The binder, a nanobody, covered a patch of strands and loops on a DUF4873 domain-containing protein from Nocardia, where aromatic and aliphatic side chains lay among charged ones. All structures and binding effects here were inferred by computation rather than observed.

Target: MRRHGRPKPHHFDITVAADRHPDHDYTGPAVLDLPGAEYSVLATLTGHLDPIDGRYHWYGRLDPTETTTLPEPTRASAFLVLPGREPAAAHLTERDPWGNLRVTGIGTPPFALEA

Starting binder: QVKLEESGGGLVQAGGSLRLSCAASERNPDTSYEAWFRQAPGAEREFVAVIIQDSGRTYYADSVKGRFTISRDNAKVTVYLQMNNLKREDTAVYFCAVALASYDFRDPRDYDYWGQGTQVTVSS

Here is the predicted structure of the unmutated complex.
């Protein structure tokens, strides 16, 4: 029996005030936009400024929010949209055994960057 | 080698309309984004609008939402920017651009081909 959605055994808690310094820059609802389809997901995202290319690289995981099965990764244009924010071009890389998608992007991330 | 040619710029009174055209010399099958950018004197080139090749989805800068519309005529290999309710702050040189990679459609560095630009001047 796995601990459901408890991949954070160190008790990282997004609701605690200190959670603004967690391992992730965003955890919350998002929409995955594909040609002809939209998926409501729970996104767990982070990123870094790559010193080699000078570009922000972001990445993370997209979990289904309902009984909906997420699609296998495709090369089609994908966009990740957070509430009230501009869409970000996303690349889907793999689907894990639990049906979650791995996502990456380069450039302006879908979440707000800290100054 | 894709060449882009903008047309339709000019002088227009505030509240007026213009339609810009961007004709491409050929269709590039690897095209991901077709976009308009603009640059006012002393400013950086800023994103205006994009159309996504494989979905036809469009996105706009907040400053132009509801006033500008990007569209594409695949038969003519031409992208348009319909600009309505023009304001003095819309005065700029407008550039069309094409990206082959699907990185950040708002970032000019991700665009591979650019037109020469067409001047739009909005007077009161």
């Amino acid at each position: 029996m796995r601990r459901h959605g408890r991949p954070k055994p160190h008790h990282f808690d997004i609701t605690v005030a200190a959670d603004r310094h967690p391992d992730h820059d965003y955890t919350g609802p998002a929409v995955l936009d594909l040609p002809g389809a939209e998926y409501s997901v729970l996104a767990t995202l982070t990123g870094h400024l790559d010193p080699i290319d000078g570009r922000y690289h972001w990445y993370g995981r997209l979990d289904p929010t309902e009984t909906t099965t997420l699609p296998e990764p495709t090369r089609a244009s994908a966009f990740l949209v957070l509430p009230g924010r501009e869409p970000a071009a996303a690349h889907l890389t793999e689907r894990d055994p639990w049906g979650n998608l791995r996502v990456t992007g380069i450039g302006t991330p879908p979440f707000a960057l800290e100054a | 080698q894709v060449k882009l040619e903008e047309s339709g710029g000019g002088l227009v009174q505030a509240g007026g309309s213009l339609r810009l055209s961007c004709a491409a010399s050929e269709r590039n099958p690897d095209t991901s984004y077709e976009a308009w950018f603009r640059q006012a004197p002393g400013a950086e080139r800023e994103f205006v609008a994009v159309i996504i090749q494989d979905s036809g989805r469009t996105y706009y800068a907040d400053s132009v939402k509801g006033r500008f519309t990007i569209s594409r005529d695949n038969a003519k290999v031409t992208v348009y920017l319909q600009m309505n309710n023009l304001k003095r702050e819309d005065t700029a040189v407008y550039f069309c651009a094409v990206a082959l990679a699907s990185y950040d459609f708002r970032d000019p560095r991700d665009y591979d081909y650019w037109g020469q630009g067409t001047q739009v001047t909005v007077s009161s």

Numbering is sequential along each chain rather than following an antibody scheme. At the start, the binder's CDR2 lay against target Asp33, Pro35, Ser77 and Phe79, while CDR3 reached Phe79, His91, Ile106 and Arg55. Every mutation was in the binder, and each mutant was compared with the parent, the best design up to then.

## Mutant 1

With p.Asp54Glu + p.Asp107Leu introduced, predicted affinity fell sharply. Asp54 in CDR2 had hydrogen-bonded to target Ser77, and Asp107 in CDR3 had formed a salt bridge with target Arg55. The mutant could not be placed reliably, and neither mutation could be singled out.

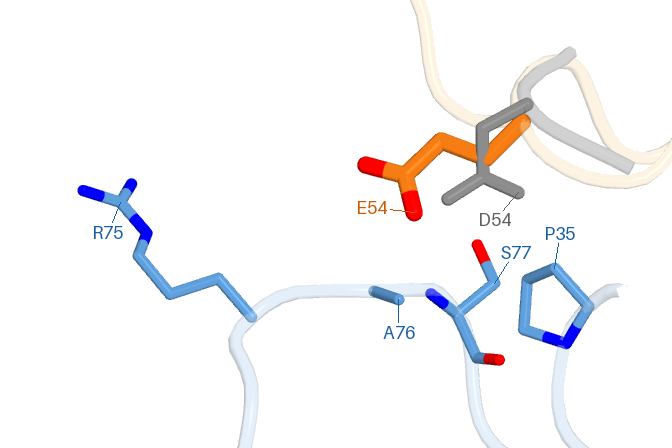
p.Asp54Glu laid onto the parent's pose near target Pro35 and Ser77, with the old side chain gray, the new one orange and target residues blue. In every panel, a dashed line is a polar contact in that particular model; the discussion ignores those that don't recur across predictions.

## Mutant 2

The p.Asp104Ser + p.Phe105Leu change was predicted to hurt binding badly. In CDR3, Asp104 had hydrogen-bonded to target Thr108, and Phe105 had rested on target Phe79. No dependable pose emerged; the smaller replacements may have weakened either contact.

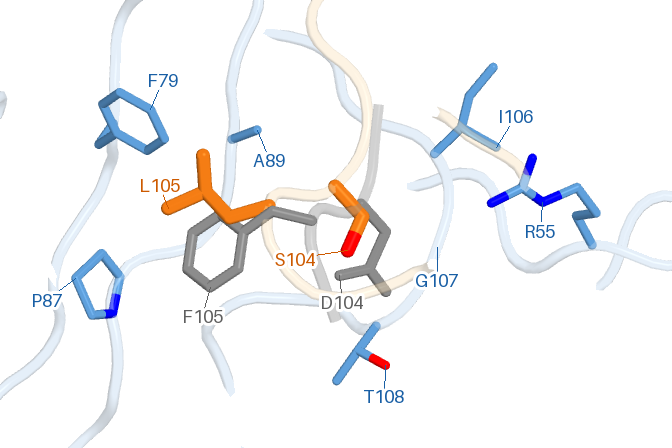
p.Asp104Ser + p.Phe105Leu with target Phe79, Gly107 and Thr108.

## Mutant 3

CDR1 received p.Tyr33Thr, and the computed outcome was a steep decline. Tyr33 had only grazed target Phe79 and Ala89, yet the mutant lacked a credible pose. The ring's bulk may have mattered more than its light contact suggested.

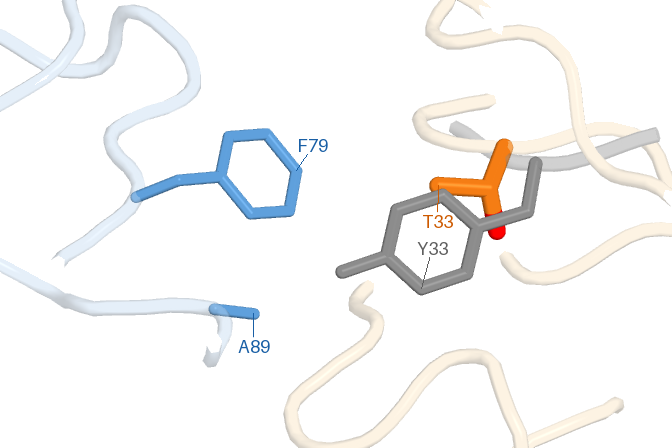
p.Tyr33Thr beside target Phe79 and Ala89.

## Mutant 4

With p.Tyr59Arg in CDR2, modelled affinity dropped greatly. Tyr59 had lain against target Phe79 and Pro87, and the mutant's placement was uncertain. A flexible, charged side chain was probably a poor substitute against those nonpolar rings.

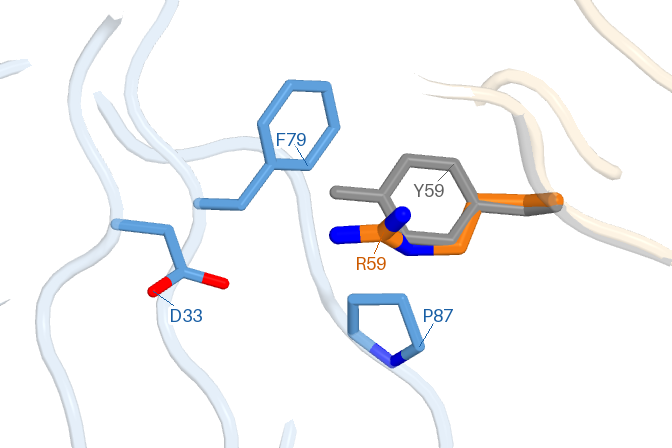
p.Tyr59Arg laid onto the parent's pose near target Asp33, Phe79 and Pro87.

## Mutant 5

The p.Ile52Trp + p.Phe105Ile change was expected to harm binding severely. Both Ile52 in CDR2 and Phe105 in CDR3 had touched target Phe79, and no reliable pose remained. Both replacements were hydrophobic, suggesting that shape also mattered here.

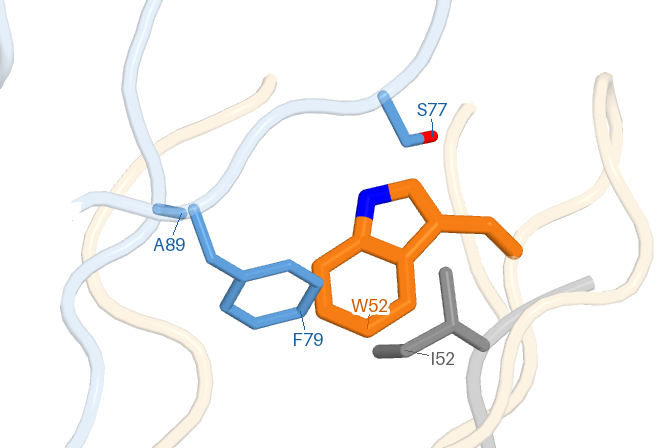
p.Ile52Trp near target Ser77, Phe79 and Ala89.

## Mutant 6

The binder received p.Ser55Asp + p.Phe105Tyr, and predicted binding improved. Asp55 in CDR2 touched target Pro35 as serine had. Tyr105 kept the contact with target Phe79 and added a hydrogen bond to the backbone of target Pro87, plausibly through its hydroxyl. Binder Arg57 also gained contacts with target Asp33, Pro35 and Ser77. Neither mutation was tested alone, and both passed into the new parent.

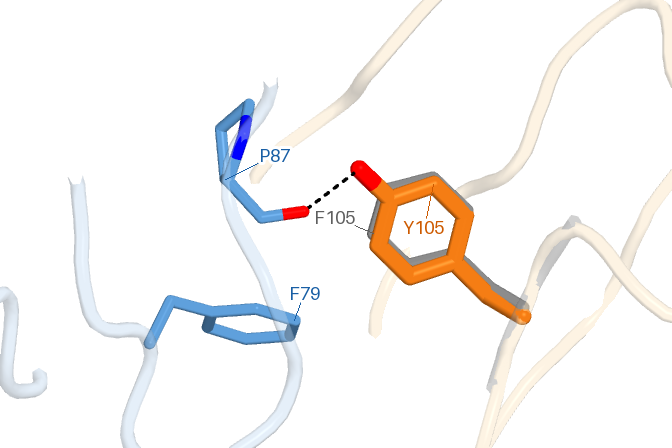
p.Phe105Tyr with target Phe79 and Pro87.

## Mutant 7

With p.Asp107Glu introduced, predicted affinity held about steady. The longer side chain lost the salt bridge to target Arg55 and found no stable partner. That bridge therefore seemed dispensable, perhaps because binder Asp110 also paired with Arg55. The parent kept Asp107.

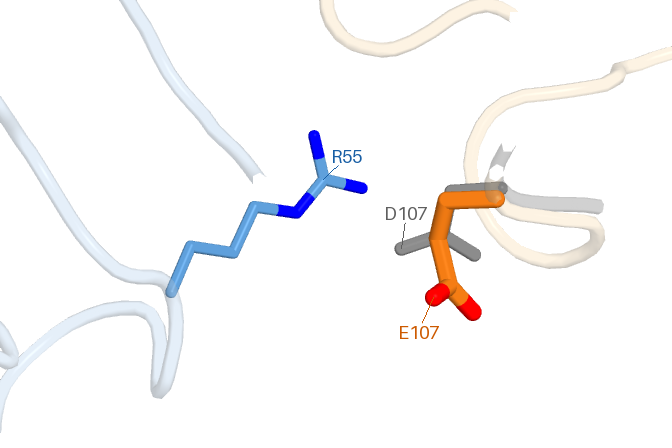
p.Asp107Glu near target Arg55.

## Mutant 8

The p.Tyr33Trp change helped modelled binding. Where tyrosine had only brushed target Phe79 and Ala89, tryptophan packed against both. Its larger ring system probably filled space over this hydrophobic patch. This mutant became the parent.

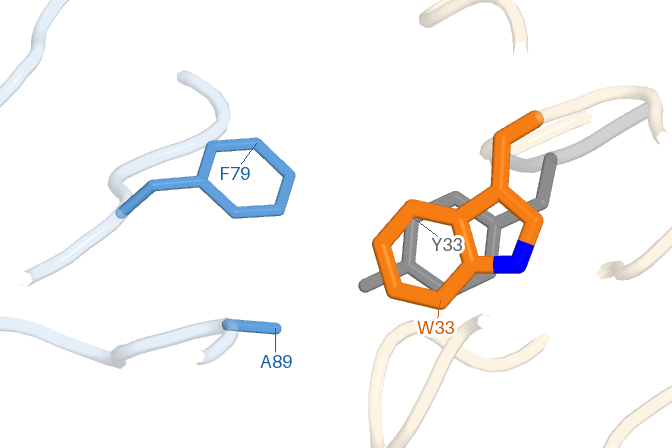
p.Tyr33Trp with target Phe79 and Ala89.

## Mutant 9

CDR3 received p.Ala101Ser, and computed binding was essentially unchanged. Neither residue made lasting contact with the target, so the hydroxyl apparently had nothing to offer. The mutation was not kept.

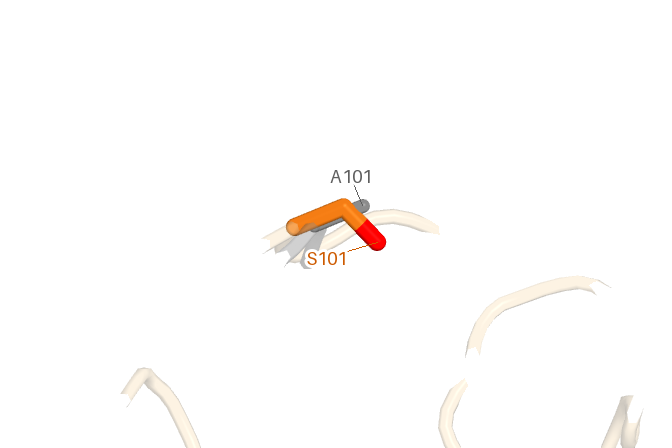
p.Ala101Ser, with no target residue close enough to draw.

## Mutant 10

With p.Arg57Ile + p.Asp107His introduced, expected affinity fell steeply. Arg57 in CDR2 had formed a salt bridge with target Asp33 and hydrogen bonds to the target backbone, which an isoleucine side chain cannot make. Asp107 had paired with target Arg55. No trustworthy pose resulted. Since that pairing had seemed dispensable, Arg57 was the likelier loss, though histidine may have done its own harm.

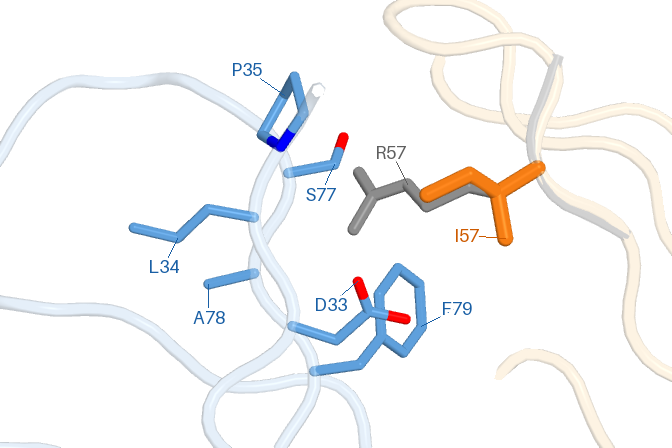
p.Arg57Ile laid onto the parent's pose near target Asp33, Pro35, Ser77 and Phe79.

## Mutant 11

The p.Asp55Ala + p.Tyr103Phe change was predicted to hurt binding greatly. Ala55 still touched target Pro35, and Phe103 in CDR3 kept tyrosine's contact with target Ile106 while adding His91. Elsewhere, binder Ser102 lost a hydrogen bond to target His91, and binder Arg57 left target Phe79 and leaned on Asp33. These modest shifts did not explain so large a decline.

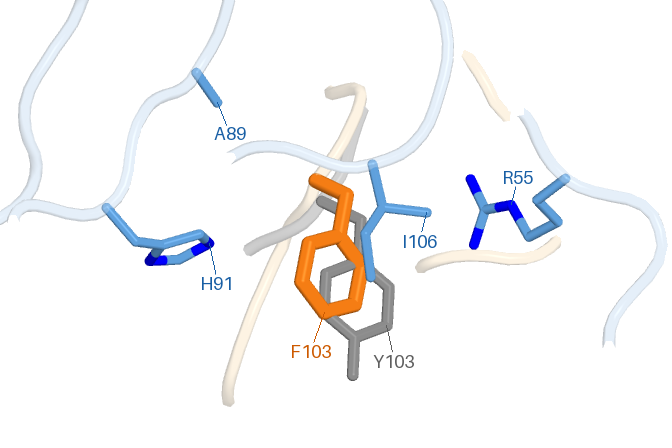
p.Tyr103Phe near target His91 and Ile106.

## Mutant 12

The binder received p.Arg57Tyr + p.Ser102Phe, and predicted binding declined. The pose shifted, and Tyr57 lay against target Lys8, giving up arginine's salt bridge and backbone hydrogen bonds. Phe102 in CDR3 spread over target Ser77, Ala78, Phe79, Ala89 and His91, but lost serine's side-chain hydrogen bond to His91. The added packing apparently did not repay the lost polar contacts.

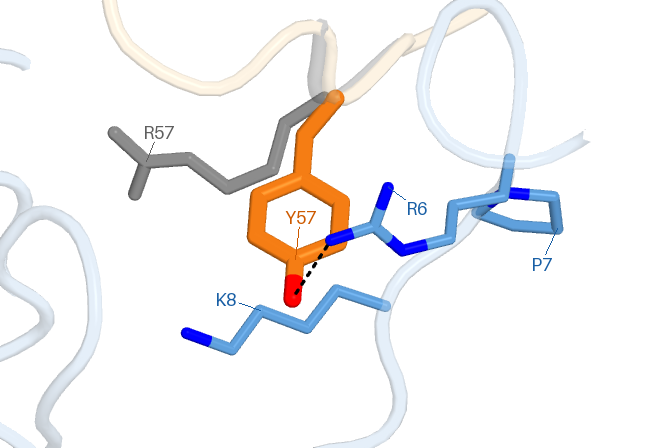
p.Arg57Tyr near target Arg6, Pro7 and Lys8, with the old binder laid onto the new pose.

## Mutant 13

With p.Ser102Arg + p.Asp110Ile in CDR3, modelled affinity fell sharply. Arg102 traded serine's side-chain bond to target His91 for backbone partners at target Arg75 and Ala76, bringing positive charges together. Ile110 merely grazed target Arg55, where aspartate had made a salt bridge. Binder Tyr105 also lost its bond to target Pro87. Either mutation could have worsened the charge match.

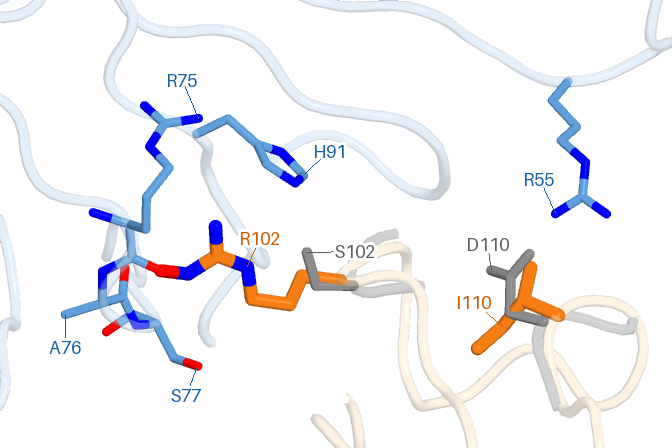
p.Ser102Arg + p.Asp110Ile near target Arg55, Arg75 and His91, with the old binder laid onto the new pose.

## Mutant 14

The p.Trp33Ile change was computed to damage binding badly. Tryptophan had covered target Phe79 and Ala89; with isoleucine, the binder had no convincing pose. Hydrophobicity alone seemed insufficient without a broad ring.

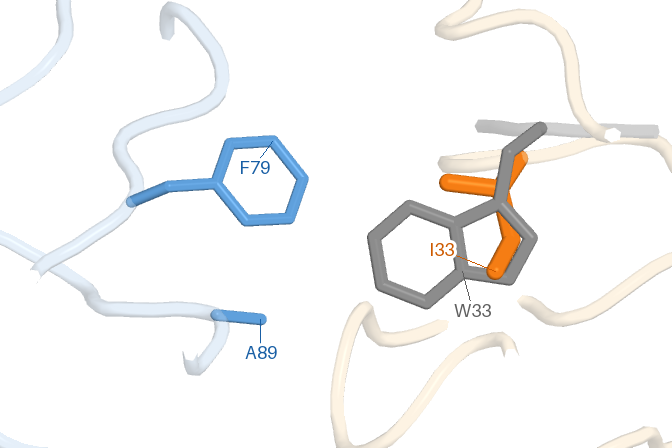
p.Trp33Ile beside target Phe79 and Ala89.

## Mutant 15

The binder received p.Trp33Phe, and the predicted outcome was a large decline. Phenylalanine scarcely reached target Phe79 and Ala89, and binder Tyr59 lost a hydrogen bond to target Asp33. Like tyrosine, it appeared too small to match tryptophan's packing.

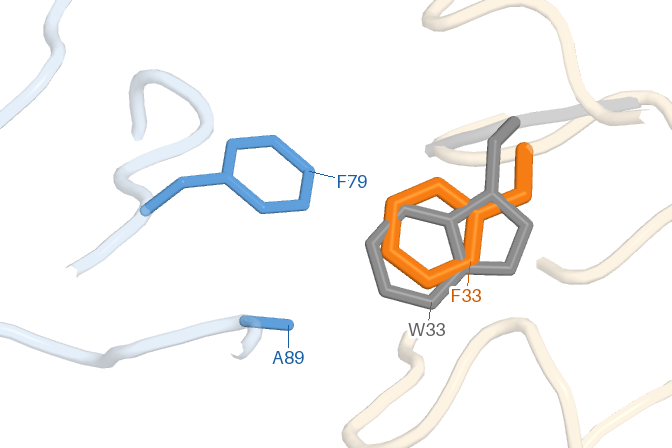
p.Trp33Phe near target Phe79 and Ala89, with the old binder laid onto the new pose.

## Mutant 16

With p.Asp55Ser + p.Tyr103Trp introduced, predicted affinity rose. The restored Ser55 still touched target Pro35. Trp103 extended tyrosine's contact with target Ile106 to His91 and Gly105, plausibly burying more surface. Binder Asp54 gained packing against target Ser77, while binder Arg57 moved its backbone hydrogen bonding from target Asp33 and Ser77 to Leu34. The mutations' separate effects were unknown, and both were kept.

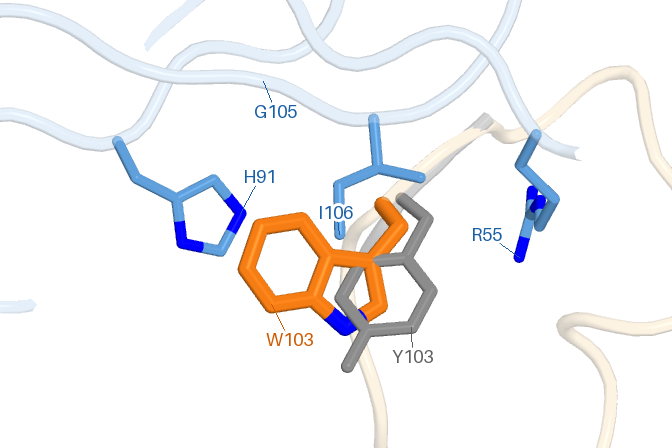
p.Tyr103Trp with target His91, Gly105 and Ile106.

## What the target wants

Mutant 16 was the best design overall. It differed from the start by p.Tyr33Trp + p.Tyr103Trp + p.Phe105Tyr, with far better predicted binding and a confidently modelled interface.

Final binder: QVKLEESGGGLVQAGGSLRLSCAASERNPDTSWEAWFRQAPGAEREFVAVIIQDSGRTYYADSVKGRFTISRDNAKVTVYLQMNNLKREDTAVYFCAVALASWDYRDPRDYDYWGQGTQVTVSS

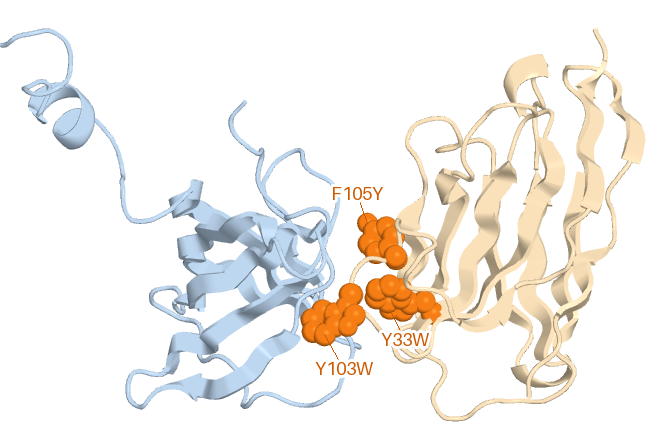
The final complex, with the target pale blue, the binder pale orange and side chains that differ from the start as orange spheres.

The predictions favored close hydrophobic packing around target Phe79, supplied by binder Trp33, Ile52, Tyr59 and Tyr105. Tryptophan at 33 had the clearest support, having been tested alone. Tyr105, bonded to the target's Pro87 backbone, and Trp103, over target His91, Gly105 and Ile106, were favored only in combination with other mutations.

Around this core, the predictions favored keeping the polar partners: binder Arg57 for target Asp33 and Glu38, Asp54 for Ser77, Ser102 for His91, Asp104 for Thr108 and Asp110 for Arg55, although each was changed only alongside another mutation. Binder positions 101 and 107 tolerated conservative changes without gain.

The predictions disfavored smaller residues at binder position 33 and arginine at 59. With less certainty, they argued against aliphatic residues at 105, bulky residues at 52 or 102, and removing the charge at 57 or 110.